Minibinder variants against a DUF2267 domain-containing protein

The target is a DUF2267 domain-containing protein from Alphaproteobacteria.

Target sequence: MPMIERVARSLAEALGSDDWRSLAPAARAAVAAMREPTPEMLEAALPDLPDWGYLPDDWRAMIDHAVAEPVSRPCIAAEGRPKNRRGGKSRPVFRHATGL

Starting binder: NKFSKLEIKAMEMFANEIEDKDEREALLKALEIVKKDPSPDSLKNVEKIAIDFLKKGAGSEENIAIGATIIAGAMFLIVYLESQ

Co-folded model of the target and the binder:
Amino acid sequence: MPMIERVARSLAEALGSDDWRSLAPAARAAVAAMREPTPEMLEAALPDLPDWGYLPDDWRAMIDHAVAEPVSRPCIAAEGRPKNRRGGKSRPVFRHATGL
Amino acid sequence: NKFSKLEIKAMEMFANEIEDKDEREALLKALEIVKKDPSPDSLKNVEKIAIDFLKKGAGSEENIAIGATIIAGAMFLIVYLESQ
Repeated sequence: MPMIERVARSLAEALGSDDWRSLAPAARAAVAAMREPTPEMLEAALPDLPDWGYLPDDWRAMIDHAVAEPVSRPCIAAEGRPKNRRGGKSRPVFRHATGL
Repeated sequence: NKFSKLEIKAMEMFANEIEDKDEREALLKALEIVKKDPSPDSLKNVEKIAIDFLKKGAGSEENIAIGATIIAGAMFLIVYLESQ
């Protein structure tokens, strides 16, 4: 399940909403809020090093990938009752999102 | 792992913005456990506590932003750990 979808579904549970898809923009904004690492974050991660190397760039790339992942598509059918849903990807292959 | 440390620090900084002392301390305590045992189970506990925080404080846009960001951070790290 894409990270944005997981976040949106958790928000829906917390807020009592039946429509997690309406919360996907809020989920993307929440993930994007962590995109820019602060000096405090970098110092906590690398307290003994004189510089942070590529860590800020790698972090930004991971966040950008998570924010860009599409959520599961709604049912594609006029009546919305066919078993033709795409929600069978419970163990997706991430394309470098967290493999570092 | 420096990505794990970065993510945990981010969640900790957002948790410190919570005005309610009891809610703030609950999240910070859960994050200390993650620092000692970074696992899907300890991170799911952070997610659960953040969801409970949102249920109590859903009338505040600031609290919603804080809770959503901590949930996203925990899920990000769970996915990372499961991919190893």

All structures and binding effects here are computed rather than measured, and may be mistaken.

1. In the starting binder, the first parent, Lys5 rests against target Ala45 and Glu47 hydrogen-bonds to target Ser10. What do K5F and E47T do together? The variant ranks worse and is set aside. It cannot be placed reliably on the target, so no contacts show which mutation is responsible.

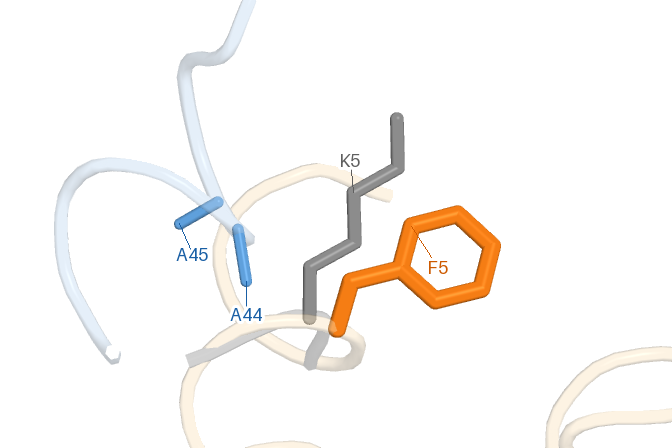
K5F is laid onto the parent's pose near target Ala44 and Ala45, with the old side chain gray, the new one orange and target residues blue. Here and below, any dashes link polar atoms that lie close in one sampled model; the text follows the consensus of the predictions, so the two can differ.

2. Binder Phe3 lies against target Leu55, Asp58, Trp59 and Met62, and Lys5 against target Ala45. How does F3K with K5L fare? It is inferior by the score, and the parent stays. The pose is uncertain; putting a charge into a largely hydrophobic patch is plausibly costly, though K5L may contribute.

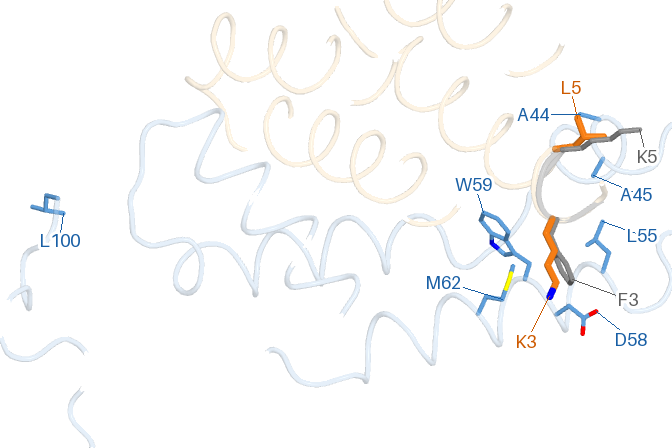
F3K and K5L are shown with target Ala45, Leu55, Asp58, Trp59 and Met62.

3. Binder Met75 touches target Arg6 and Val7. What follows from M75A? This variant ranks better and becomes the parent. Ala75 keeps both neighbours, while binder Ile51, Ile71 and Ala72 gain target Glu13, Leu11 and Ala30, respectively. Binder Leu6 loses target Leu42, and binder Ala68 loses target Leu11. Methionine may fit awkwardly here, so that replacing it lets the helices resettle.

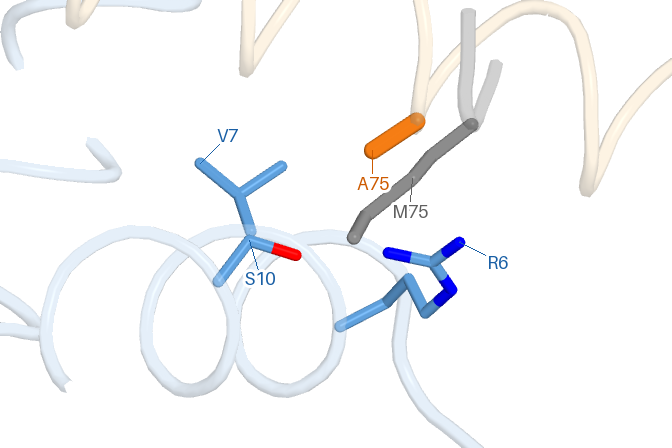
M75A is shown beside target Arg6, Val7 and Ser10.

4. Binder Leu54 contacts target Ala14, while Ile78 only grazes target Arg6. What is the effect of L54V with I78V? The ranking is about the same, and the parent is kept. Val54 touches target Ala14 and Leu15, Val78 remains marginal, and nearby contacts come and go. Both positions seem to tolerate a smaller hydrophobic residue.

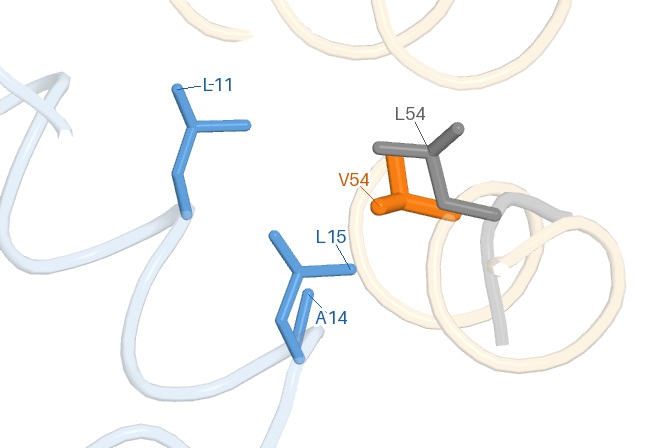
L54V appears with target Leu11, Ala14 and Leu15.

5. What happens when K5E reverses the charge of binder Lys5, next to target Ala45? The variant is expected to be a far weaker binder and is dropped. No dependable pose emerges, and the contact with an uncharged alanine does not explain so large a loss.

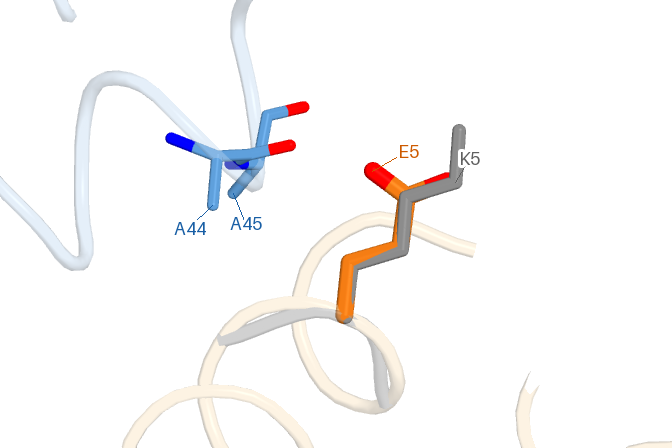
K5E is shown near target Ala44 and Ala45.

6. Binder Leu6 sits among target Met41, Leu55 and Trp59. How does L6Y compare? It ranks far worse, so leucine stays. The variant's placement is unresolved, but a rigid ring tipped with a hydroxyl may be too bulky or too polar for this hydrophobic pocket.

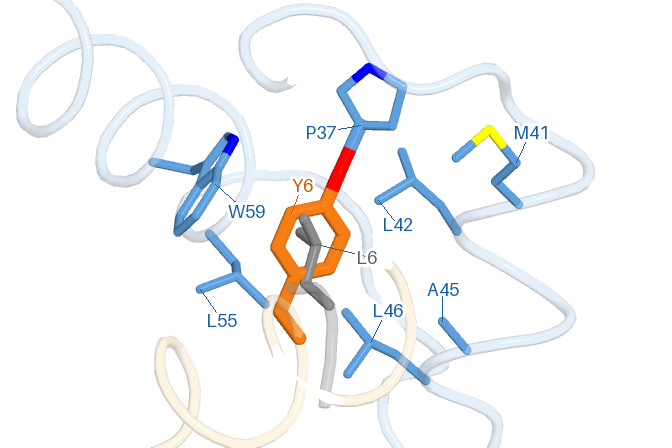
L6Y appears among target Met41, Leu42, Leu55 and Trp59.

7. What if K5W puts a large aromatic ring where binder Lys5 meets target Ala45? By the score the variant is far inferior, and it is discarded. It too lacks a reliable pose. With both an acid and an aromatic disfavored, the position may need lysine's flexibility or positive charge.

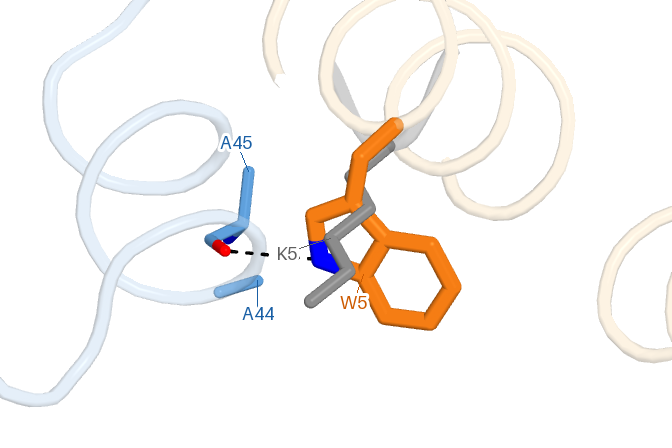
K5W is shown beside target Ala44 and Ala45.

8. Binder Lys9 lies along target Glu40, Met41 and Ala44, forming a salt bridge with that glutamate, and binder Ala75 touches target Arg6 and Val7. What comes of K9W with A75F? A far weaker binder is predicted, leaving the parent in place. Losing the salt bridge is a possible cause, but the pose is uncertain and neither mutation is tested alone.

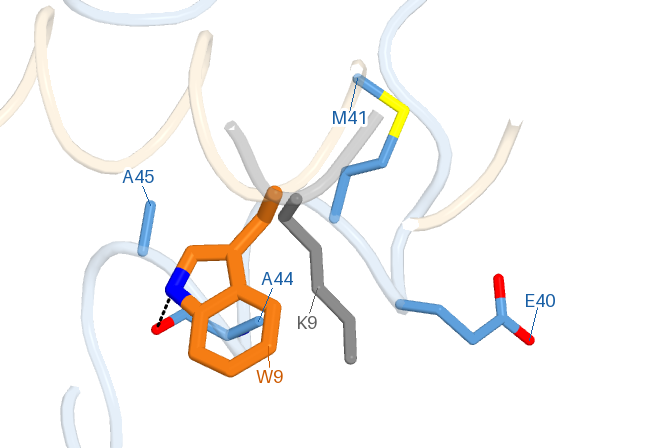
K9W appears with target Glu40, Met41, Ala44 and Ala45.

9. Binder Phe76 nestles against target Met3, Trp59, Met62 and Ile63, and Val79 against target Met3 and Arg6. Where does F76Y with V79L rank? It ranks worse and is not kept. Leu79 retains valine's partners, whereas Tyr76 keeps only target Met3 and Met62. The added hydroxyl probably suits this nonpolar hollow poorly, although V79L could share the blame.

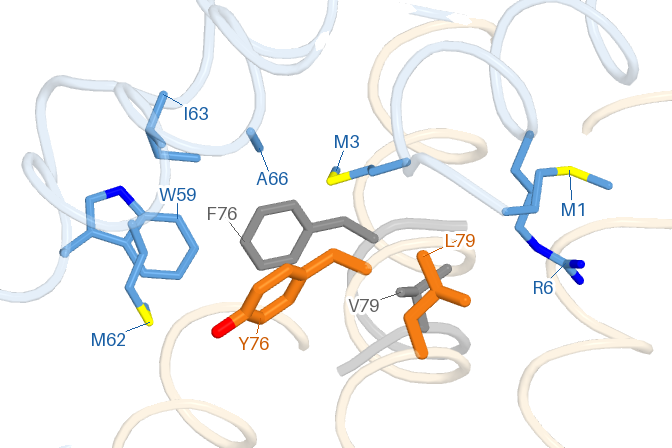
F76Y and V79L are shown with target Met3, Arg6, Trp59, Met62 and Ile63.

10. Binder Leu6 contacts target Met41, Leu55 and Trp59, and binder Ala10 meets the same Met41. What do L6M and A10L bring? The variant is far superior by the score, and both mutations carry forward. Met6 adds target Pro37 and Leu42, and Leu10 adds target Met34, while several other contacts shift. A flexible methionine and a larger residue one helical turn away likely fill the hydrophobic surface more fully, but their shares cannot be separated.

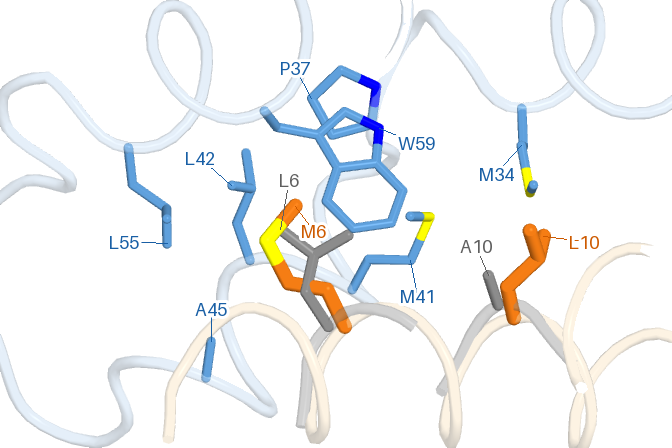
L6M and A10L appear among target Met34, Pro37, Met41, Leu42, Leu55 and Trp59.

11. Binder Met13 touches target Glu40, and Ala75 touches target Arg6 and Val7. How does M13H with A75W fare? It is expected to be a stronger binder and takes over as parent. His13 has no lasting target contact, while Trp75 lies against target Met3 and Arg6. Among other shifts, binder Glu47 loses a salt bridge to that arginine. The broad indole ring may suit these long target side chains, though M13H could also matter.

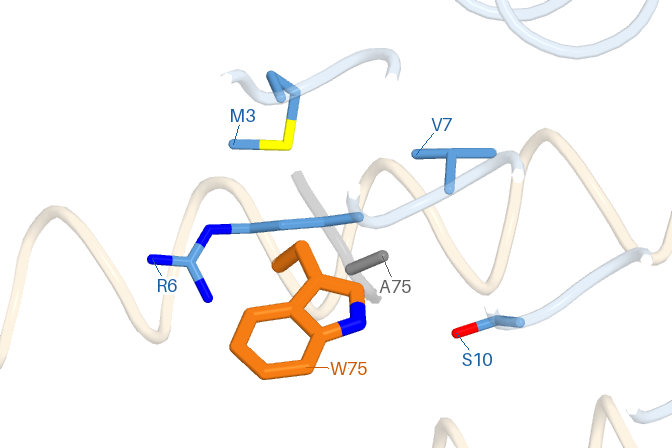
A75W is shown with target Met3, Arg6, Val7 and Ser10.

12. With binder Trp75 resting on target Met3 and Arg6, what does W75M do alone? The variant ranks far worse, so tryptophan stays. Met75 touches target Arg6 and Val7 but misses Met3; binder Ile71 loses target Val7 and Ser10, and Phe76 loses target Val31. Since alanine also outranks methionine in an earlier parent, shape appears to matter more here than size alone.

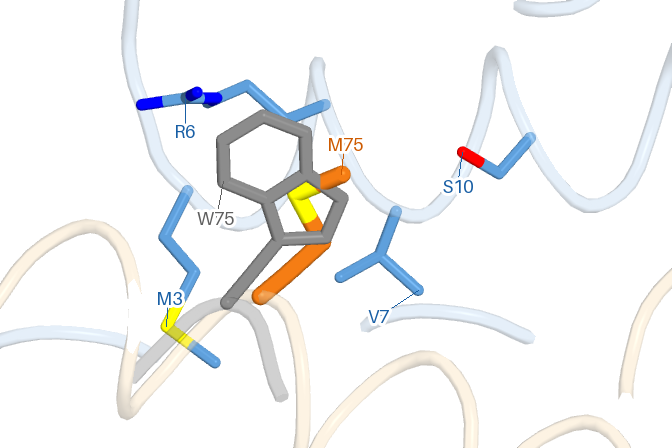
W75M appears beside target Met3, Arg6, Val7 and Ser10.

13. Binder Met6 reaches target Pro37, Met41, Leu42, Ala45, Leu55 and Trp59, and Glu47 hydrogen-bonds to target Ser10. What results from M6L with E47N? The score marks this variant as far inferior, and the parent stands. Leu6 misses target Ala45 and Leu55, and Asn47 holds no steady contact. Both replacements are shorter, so lost reach at either site could explain the drop.

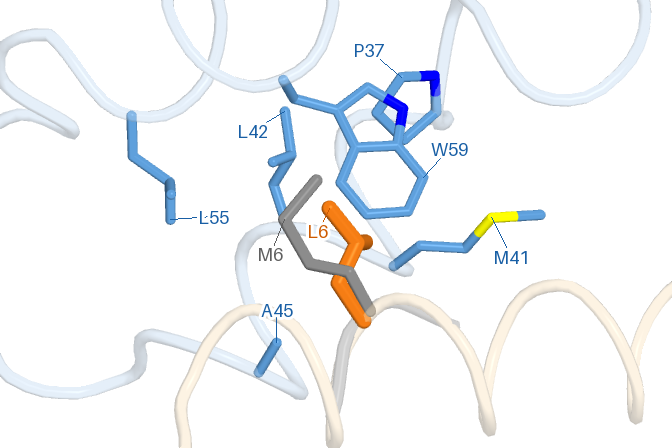
M6L is shown among target Pro37, Met41, Leu42, Ala45, Leu55 and Trp59.

14. Binder Phe3 covers target Leu55, Asp58, Trp59 and Met62, while Trp75 covers target Met3 and Arg6. What about F3D with W75V? Binding is expected to be far weaker, and neither mutation is kept. Asp3 retains only target Met62, and Val75 trades target Met3 for Val7. The loss of both aromatic surfaces likely outweighs a new salt bridge from binder Glu82 to target Arg6.

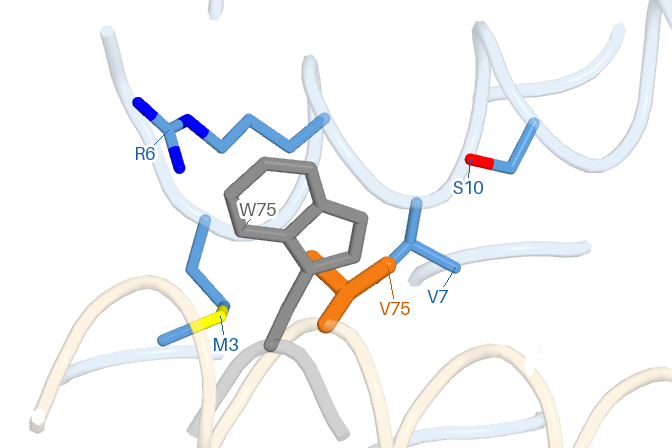
W75V appears with target Met3, Arg6, Val7 and Ser10.

15. Binder Ala72 lightly brushes target Met3, Val7, Val31 and Met34. How does A72V compare with the parent? It ranks far worse, and alanine remains. There is no trustworthy pose to inspect, but the gap may be too narrow for a branched side chain.

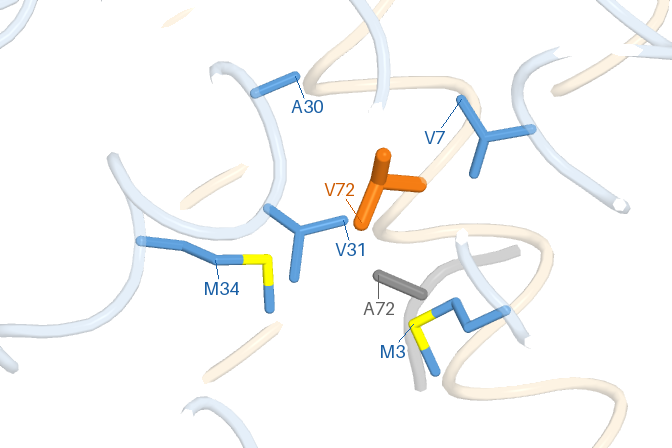
A72V is shown among target Met3, Val7, Ala30, Val31 and Met34.

16. Binder Glu7 leans on target Trp59, and Val79 on target Met3 and Arg6. What happens with E7M and V79E? The variant ranks better, and both mutations are kept. Met7 touches target Met34 as well as Trp59, Glu79 forms a salt bridge with target Arg6, and binder Ile64 gains target Leu11 and Leu15. Removing a charge from a hydrophobic patch and placing one beside an arginine could each help, but neither is isolated.

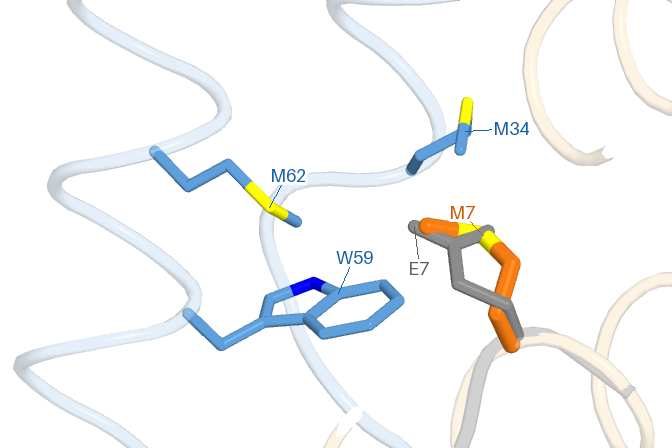
E7M appears beside target Met34, Trp59 and Met62.

Variant 16 is the best overall and ranks far better than the start, from which it differs by L6M, E7M, A10L, M13H, M75W and V79E.

Final binder: NKFSKMMIKLMEHFANEIEDKDEREALLKALEIVKKDPSPDSLKNVEKIAIDFLKKGAGSEENIAIGATIIAGAWFLIEYLESQ

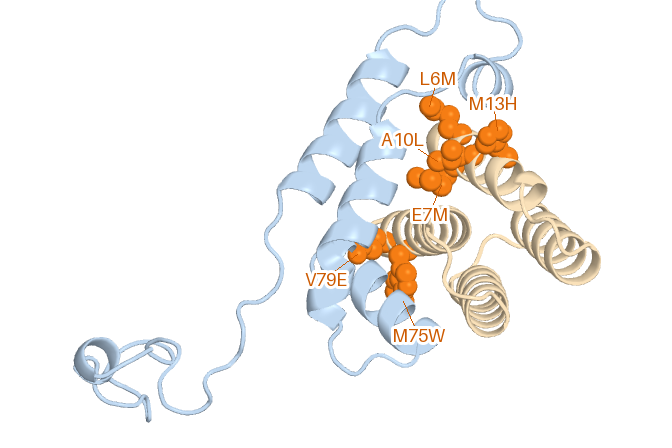
The final complex shows the target in pale blue, the binder in pale orange and the side chains that differ from the start as orange spheres.

The predictions favor a binder whose first helix presents a hydrophobic face to target Met34, Met41, Leu55 and Trp59, with aromatic Phe3, flexible Met6 and Met7, and Leu10. Binder Lys5 and Lys9 flank that face near target Ala45 and Glu40. On the fourth helix, they favor Trp75 across target Met3 and Arg6, Phe76 in the nonpolar hollow by target Met62 and Ile63, and acidic Glu79 paired with target Arg6. The third helix supplies Glu47 for a hydrogen bond to target Ser10, with hydrophobic residues beside target Ala14. Several of these preferences rest only on paired mutations.

The clearest things to avoid in the binder, each disfavored as a single mutation, are glutamate or tryptophan at position 5, tyrosine at 6, valine in place of the small alanine at 72, and methionine at 75. With less certainty, the predictions also argue against a charge at 3, tryptophan at 9, a shorter side chain at 47 and a hydroxyl on the ring at 76.